Changing a nanobody against a stress responsive alpha/beta barrel protein

The target, a stress responsive alpha/beta barrel protein from Actinomycetes (possibly one domain of it): MAVRHVFVWRVASGSSQEKIVGILNELPGKLPVIKGWSVGSHQGDTGENGAPWDGALITDFDSWTDLDRYSNDPFHLEVVEKLLPMFADRAVVDFEIGDL

The starting nanobody, numbered sequentially along the chain rather than by an antibody scheme: QVQLVESGGGSVQAGGSLRLSCAASGSIPRLANMGWYRQAPGKQRELVAAIFSDGYTKYADFVKGRFTISRDNAKNTVYLQMNSLKPEDTAVYYCKAQEKVGDPFRPGEAYWGQGTQVTVSS

Computed backbone of the complex, before any changes:
């Protein structure tokens, strides 16, 4: 069962969104478990659904097991250690693709 | 908390073999993986190999084919069989245990051993 991991963040004061996105983009080349990858900065208008998040990452995996291997991969953890102080806030949604 | 003790290091001639062991003891949390890192003088610590709780293994490009990581769950011990050793493999080898806590952007604690010296002579 394929899984979609949706991650959104707000940028911490004094940090750079360009650096965050650049560091995130190091992941797909090193982690073949990643089967889908989409990352971007917010570009829309401020809407009525509260303050927008600054960026989003969508990663797709073939299974929950592969998501778990991604989360705990030594290289992924190195990237997370660099990124965590650059986030002011984060949110996650994980779900199976194709199930309704 | 969790204690990691490495053993099996030493001196060997180029082309030789060594087997490193890392025993975990104390209050062992749920682990995502255990693995080996090495640090040569003047260099940064680098991944050598990791073994995940489900048996999945990962190797650094430079050691693929020469080293094998394995685990004995009954003894809470991880091994690194090092074959065809080269002088470039000379380093302090550290055991690492990674706690499993959550999702991709909330990693658990990492625990490190004290290191064991491996020296490979020409």
């Amino acid at each position: 069962m394929a899984v979609r991991h949706v991650f959104v963040w707000r940028v911490a004061s004094g940090s750079s969104q360009e650096k965050i996105v650049g560091i995130l983009n190091e992941l797909p080349g090193k982690l073949p478990v990643i089967k889908g990858w989409s990352v971007g900065s917010h570009q829309g208008d401020t809407g009525e659904n509260g303050a927008p998040w600054d960026g989003a990452l969508i990663t797709d995996f073939d299974s929950w097991t592969d998501l778990d291997r991604y989360s705990n991969d030594p290289f992924h953890l190195e990237v997370v250690e660099k990124l965590l102080p650059m986030f002011a806030d984060r949110a996650v949604v994980d779900f199976e693709i194709g199930d309704l | 908390q969790v204690q990691l003790v490495e053993s099996g290091g030493g001196s060997v001639q180029a082309g030789g073999s060594l087997r490193l062991s890392c025993a975990a003891s104390g209050s062992i949390p749920r682990l995502a993986n255990m693995g080996w890192y090495r640090q040569a003088p003047g260099k940064q610590r680098e991944l050598v190999a990791a073994i995940f709780s489900d048996g999945y293994t990962k190797y650094a490009d430079f050691v693929k084919g020469r080293f094998t990581i394995s685990r004995d769950n009954a003894k809470n011990t991880v091994y690194l069989q090092m074959n065809s050793l080269k002088p470039e493999d000379t380093a302090v080898y550290y055991c690492k245990a990674q706690e499993k806590v959550g999702d991709p952007f909330r990693p658990g604690e990492a625990y490190w051993g004290q290191g064991t010296q491996v020296t490979v002579s020409s």

All structures and shifts in binding described here are computer predictions, not laboratory observations.

Round 1. Ala32Thr, in the nanobody's CDR1, ranked far lower than the starting design, which served as the first reference. Ala32 had rested against the target's Asn72, on a helix, and with threonine the model could not place the nanobody reliably. Threonine branches right beside the backbone, so one plausible reading is that the spot had room for little more than a methyl group. The change was dropped.

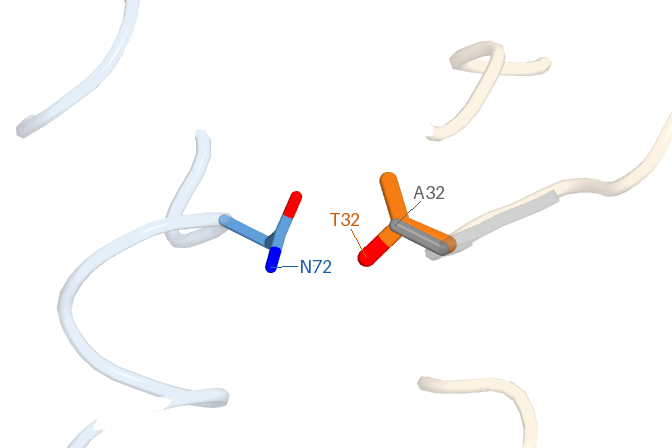
Ala32Thr beside the target's Asn72, with the old side chain in gray, the new one in orange and target residues in blue. Each close-up shows one of several predicted models, with close polar atoms joined by dashes; only those that persist from model to model count as bonds in the text.

Round 2. Lys100Ile, in CDR3, also ranked far below the reference. The lysine had formed a salt bridge with the target's Asp68, whereas the isoleucine variant had no dependable binding position. Isoleucine is shorter and uncharged, and it probably left the aspartate facing a greasy surface in place of a partner. Lys100 stayed.

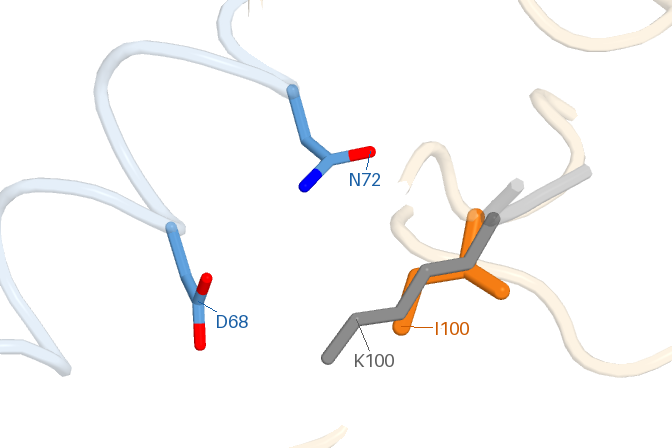
Lys100Ile with the target's Asp68 and Asn72.

Round 3. Glu99Arg and Phe105His, made together in CDR3, sent the design far down the ranking. Glu99 had only grazed the target's Asn72, but Phe105 had nestled among the target's Phe7, Leu24, Leu57 and Val80, a hydrophobic pocket between strands and helices. No trustworthy complex emerged for the variant. A smaller, more polar ring would be expected to suit that pocket poorly, although the charge reversal at 99 could also have been responsible. Neither change was kept.

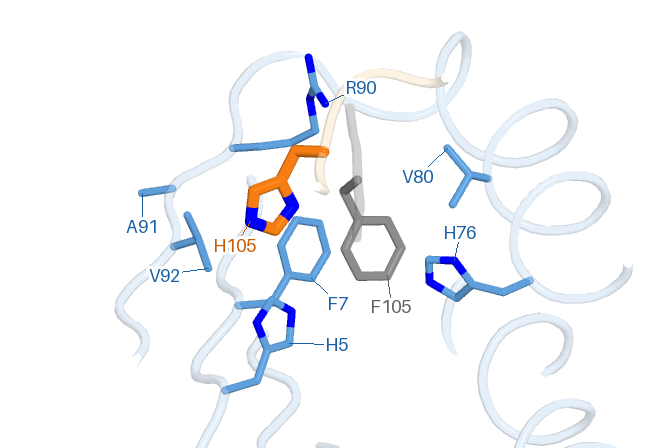
Phe105His amid target residues including His5, Phe7, His76 and Val80.

Round 4. With Asp54Val in CDR2, the nanobody ranked far lower. Asp54 had paired with the positive charge of the target's Arg69, and without it the model found no convincing way to dock the two proteins. Valine offers neither a charge nor a side-chain hydrogen bond, so the lost salt bridge was the likely cause. The reference was unchanged.

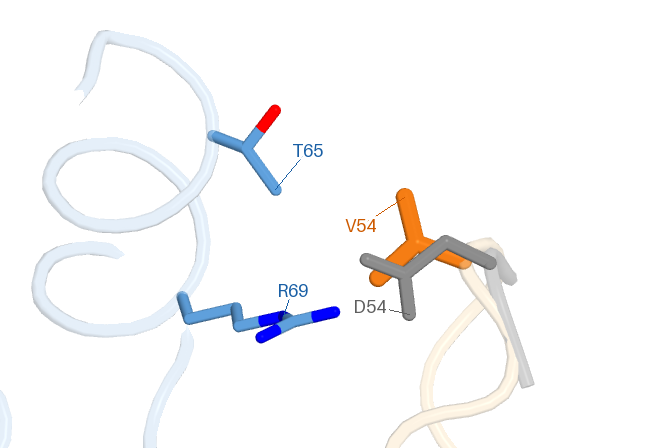
Asp54Val, with the variant laid onto the earlier design's pose, near the target's Thr65 and Arg69.

Round 5. The CDR2 pair Ala50Leu and Tyr56Arg ranked far lower than the reference. Ala50 had lain just within reach of the target's Pro74, and Tyr56 had leaned on the target's Arg69; the variant's placement was too uncertain to read contacts from. Arginine at 56 could have repelled Arg69, and leucine could have crowded Pro74, but this round could not separate the two. Both were discarded.

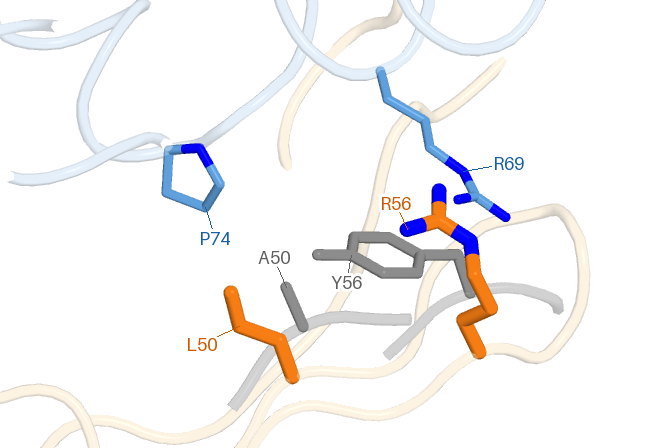
Tyr56Arg and Ala50Leu with the target's Arg69 and Pro74.

Round 6. Phe52Met with Tyr56Lys, both in CDR2, ranked far lower too. Phe52 had covered the target's Arg69, Asn72, Asp73 and Pro74, while Tyr56 also lay against Arg69. Once both rings were gone, the model no longer settled on a binding position. Aromatic faces pair well with arginine, and here they gave way to flexible chains, one of them positively charged. Either change might have done the damage, and the starting design remained the reference.

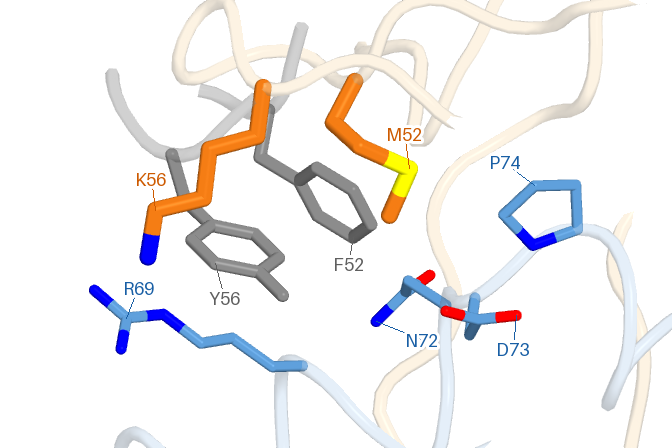
Phe52Met and Tyr56Lys with the target's Arg69, Asn72, Asp73 and Pro74.

Round 7. Phe105Trp, in CDR3, ranked higher. Like phenylalanine, the tryptophan met the target's Phe7, Leu24, Leu57 and Val80, but it also reached Leu83 and made a hydrogen bond to His5. The larger indole ring seemed to fill the pocket better while offering an NH group to its polar part. This apparently outweighed losses elsewhere: the nanobody's Phe52 parted from the target's Asp73, and the backbone of its Pro104 lost a hydrogen bond to the target's His76. The Trp105 design became the reference.

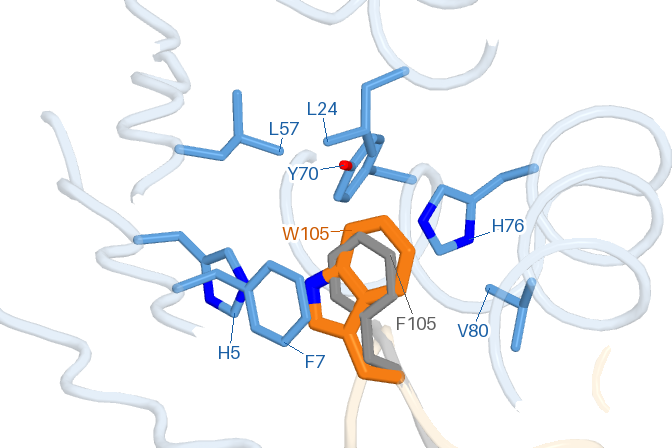
Phe105Trp among target residues including His5, Phe7, Leu24, Leu57 and Val80.

Round 8. Phe52Asn, in CDR2, ranked below the new reference. The phenyl ring had lain against the target's Arg69 and Asn72, whereas the small, polar asparagine only brushed Arg69. Elsewhere, the nanobody's Lys58 gained a hydrogen bond to the backbone of the target's Lys30, and Trp105 gained a backbone hydrogen bond to the target's Arg90 while leaving Leu57. The extra bonds evidently did not replace the broad contact of the ring, and Phe52 was retained.

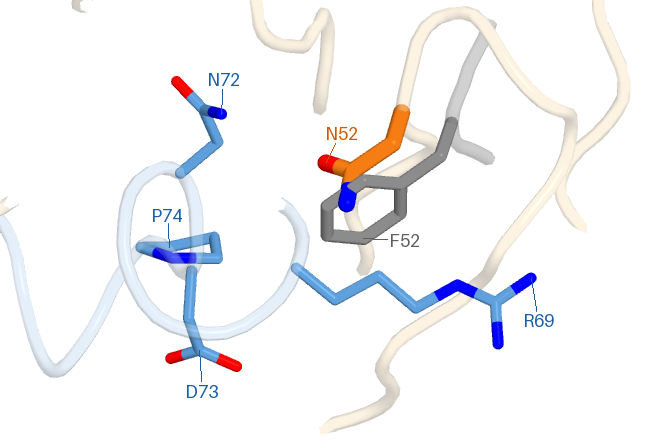
Phe52Asn with the target's Arg69, Asn72, Asp73 and Pro74.

Round 9. Combining Tyr56Phe in CDR2 with Pro104Leu in CDR3 gave a design that ranked lower. Phe56 lay against the target's Arg69 as tyrosine had. Leu104 kept the proline's contacts with the target's His5, Tyr70 and Ser71 and added His76, but the nanobody's Val101 came away from Ser71. The bulkier leucine may have nudged the loop out of place, though the missing hydroxyl at 56 could not be excluded on this evidence. The pair was set aside.

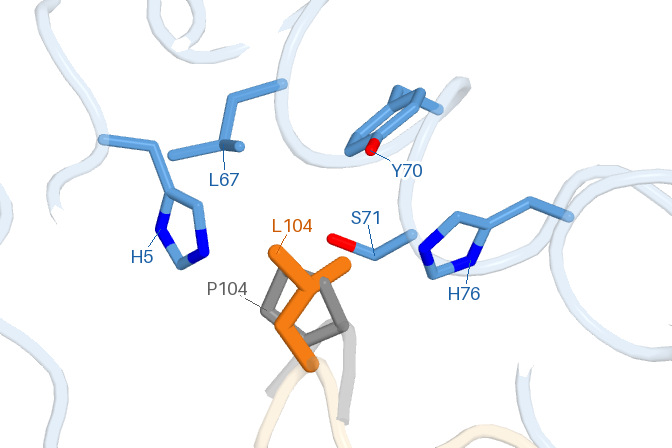
Pro104Leu with the target's His5, Leu67, Tyr70, Ser71 and His76.

Round 10. Pro104Ala and Pro107Lys, both in CDR3, together ranked above the reference. Ala104 gave up the target's His5, stayed against Tyr70 and Ser71, and formed a backbone hydrogen bond to Ser71. Unlike proline, alanine has a backbone NH to donate, which may explain that bond. Pro107 had rested on the target's Leu84, while Lys107 only skimmed Val80, Glu81 and Leu84. The nanobody's Trp105 traded its contact with the target's Leu57 for a backbone hydrogen bond to Arg90. Removing the prolines may have let the loop settle more comfortably, but neither change could yet be credited alone. Both passed into the new reference.

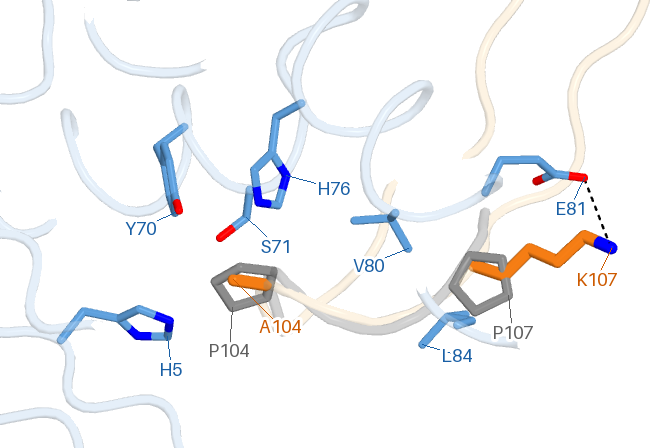
Pro104Ala and Pro107Lys with target residues including Tyr70, Ser71, Val80, Glu81 and Leu84.

Round 11. Tyr56Phe, this time by itself, ranked about level with the reference. Either ring lay against the target's Arg69, so the hydroxyl appeared to contribute little. That pointed to Leu104 as the likelier liability in round 9, although the CDR3 loop had changed since then. Tyr56 was left in place.

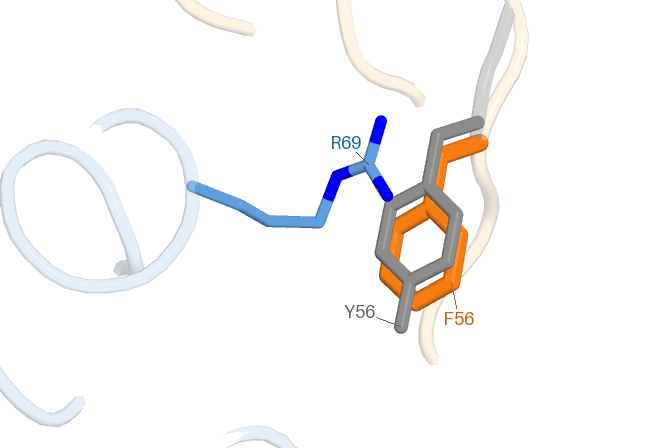
Tyr56Phe beside the target's Arg69.

Round 12. On its own, Tyr56Arg ranked far lower. The ring's contact with the target's Arg69 gave way to a complex the model could not position with confidence. Together with rounds 5, 6 and 11, this suggested that position 56 wanted an aromatic face and tolerated a positive charge poorly so near an arginine. It also meant that Arg56 could have accounted for round 5 without any help from Leu50. The change was not adopted.

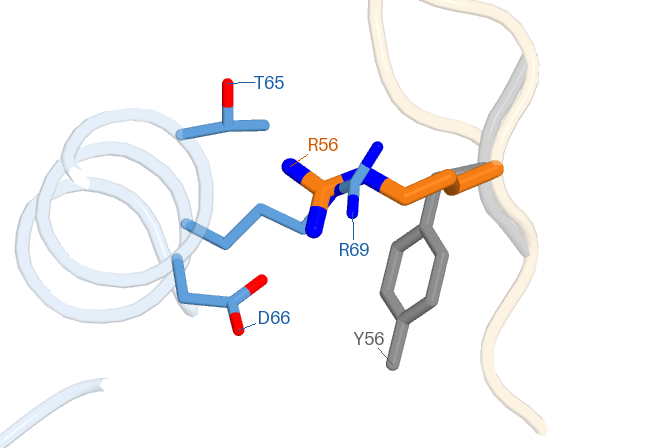
Tyr56Arg, with the variant laid onto the earlier design's pose, near the target's Thr65, Asp66 and Arg69.

Round 13. Ala50Ile plus Asp54Gln, in CDR2, ranked far beneath the reference. Ile50 made fuller contact with the target's Pro74 than alanine had, but the neutral Gln54 lay against the target's Thr65 and the salt bridge to Arg69 was gone. The nanobody's Ala104 also lost its backbone hydrogen bond to the target's Ser71. In light of round 4, the missing negative charge was the leading suspect, though isoleucine may have contributed. Neither change went forward.

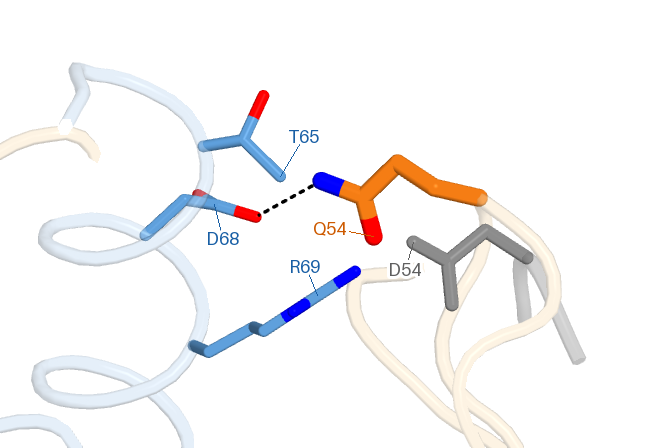
Asp54Gln with the target's Thr65, Asp68 and Arg69.

Round 14. Ala50Val, in CDR2, moved the design higher in the ranking. Where alanine had hardly reached the target's Pro74, valine sat against it, and the nanobody's Phe52 regained contact with the target's Asp73. A modest addition of nonpolar bulk probably closed a gap next to the proline ring. Because leucine and isoleucine had been tried only alongside other changes, the size limit here remained unknown. Val50 joined the reference.

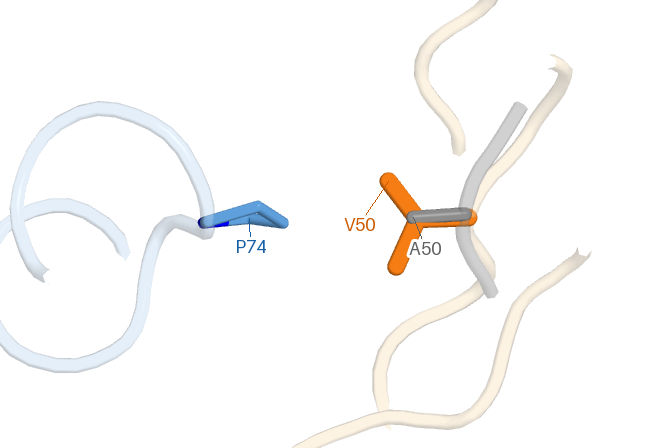
Ala50Val beside the target's Pro74.

Round 15. A design carrying Lys100Ser and Ala104Leu in CDR3 ranked far lower. Ser100 merely grazed the target's Asp68 and Asn72, with no salt bridge. Leu104 added the target's His5, Leu67 and His76 to its contacts with Tyr70 and Ser71, but lost the backbone hydrogen bond to Ser71, and the nanobody's Trp105 slipped away from the target's Val79. The changes echoed rounds 2 and 9 respectively, so both may have cost something. A wider spread of contacts did not rescue the design, and it was dropped.

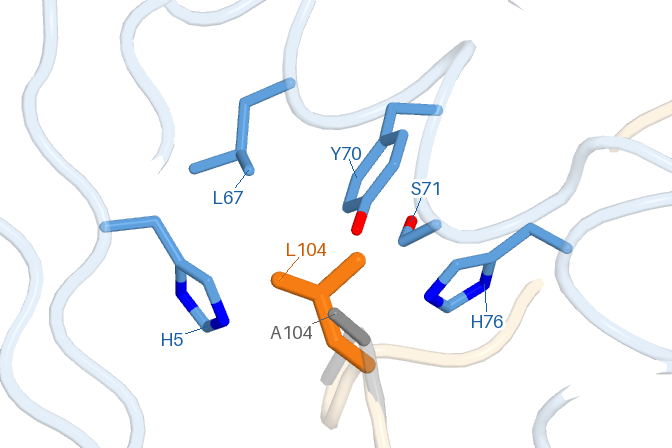
Ala104Leu with the target's His5, Leu67, Tyr70, Ser71 and His76.

Round 16. Val101Tyr, in CDR3, ranked lower than the reference. Valine had fitted against the target's Ser71 while its backbone hydrogen bonded to Asn72; tyrosine kept only a faint touch on Asn72. The nanobody's Ala104 and Trp105 also lost contact with the target's Tyr70 and Val79, respectively. Its framework residue Leu47 gained contact with the target's Pro74, and Lys107 formed a salt bridge with the target's Glu81, but these did not compensate. The large ring probably disturbed the loop's close fit along the helix, so Val101 stayed.

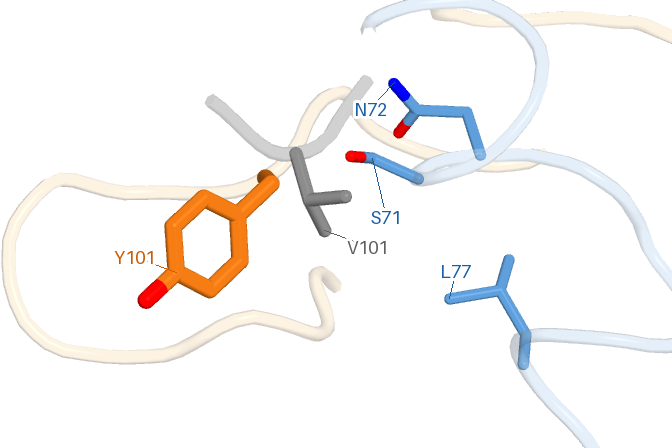
Val101Tyr with the target's Ser71, Asn72 and Leu77.

Round 17. Lys107Pro, restoring the original CDR3 residue, ranked about the same as the reference. Lysine had lightly touched the target's Val80 and Leu84; proline sat more firmly on Leu84, while the nanobody's Trp105 lost the target's Val79. Since either residue served about equally well, the gain in round 10 most likely came from Ala104. The reference kept Lys107.

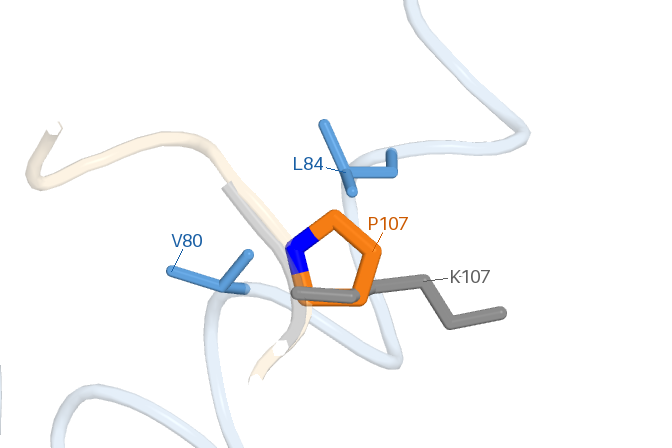
Lys107Pro with the target's Val80 and Leu84.

The best design overall was the reference established in round 14, carrying Ala50Val, Pro104Ala, Phe105Trp and Pro107Lys. It ranked far higher than the starting nanobody, and its predicted interface was moderately confident.

The final sequence: QVQLVESGGGSVQAGGSLRLSCAASGSIPRLANMGWYRQAPGKQRELVAVIFSDGYTKYADFVKGRFTISRDNAKNTVYLQMNSLKPEDTAVYYCKAQEKVGDAWRKGEAYWGQGTQVTVSS

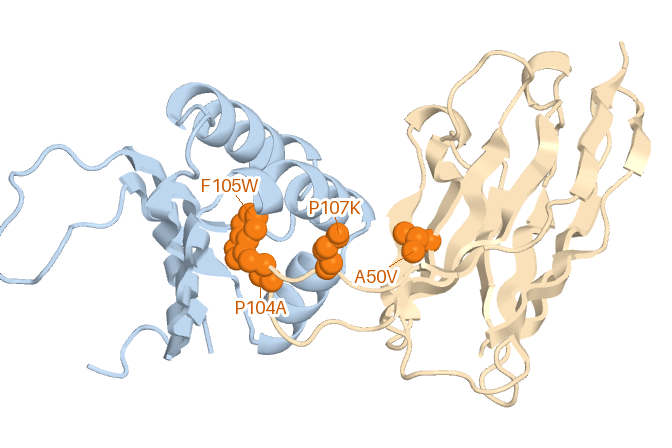
The whole final complex, with the target in pale blue, the nanobody in pale orange and the side chains that differ from the start as orange spheres.

For this target, the predictions favored a large aromatic anchor and a close, charge-matched fit along the stretch from Asp68 to Pro74. The anchor was the nanobody's Trp105, which in the final model lay among the target's Phe7, Leu24, Val79 and Val80 and hydrogen bonded to His5 and, through its backbone, to Arg90. Opposite the target's Asp68 and Arg69, the predictions favored the nanobody's Lys100 and Asp54, and every design lacking either ranked far lower. The nanobody's Lys58 also paired with the target's Asp73, though it was never varied.

Around the target's Arg69, the model preferred aromatic rings on the nanobody: phenylalanine at 52, and tyrosine or phenylalanine at 56. Compact side chains did best elsewhere, with Ala32 at the target's Asn72, Val50 at Pro74, and Val101 and Ala104 at Ser71, the last two also making backbone hydrogen bonds. Position 107 accepted lysine or proline. The predictions argued against neutralizing 54 or 100, a positive charge at 56, a small polar residue at 52, and added bulk at 32, 101 and probably 104, even where the larger residue touched more of the target.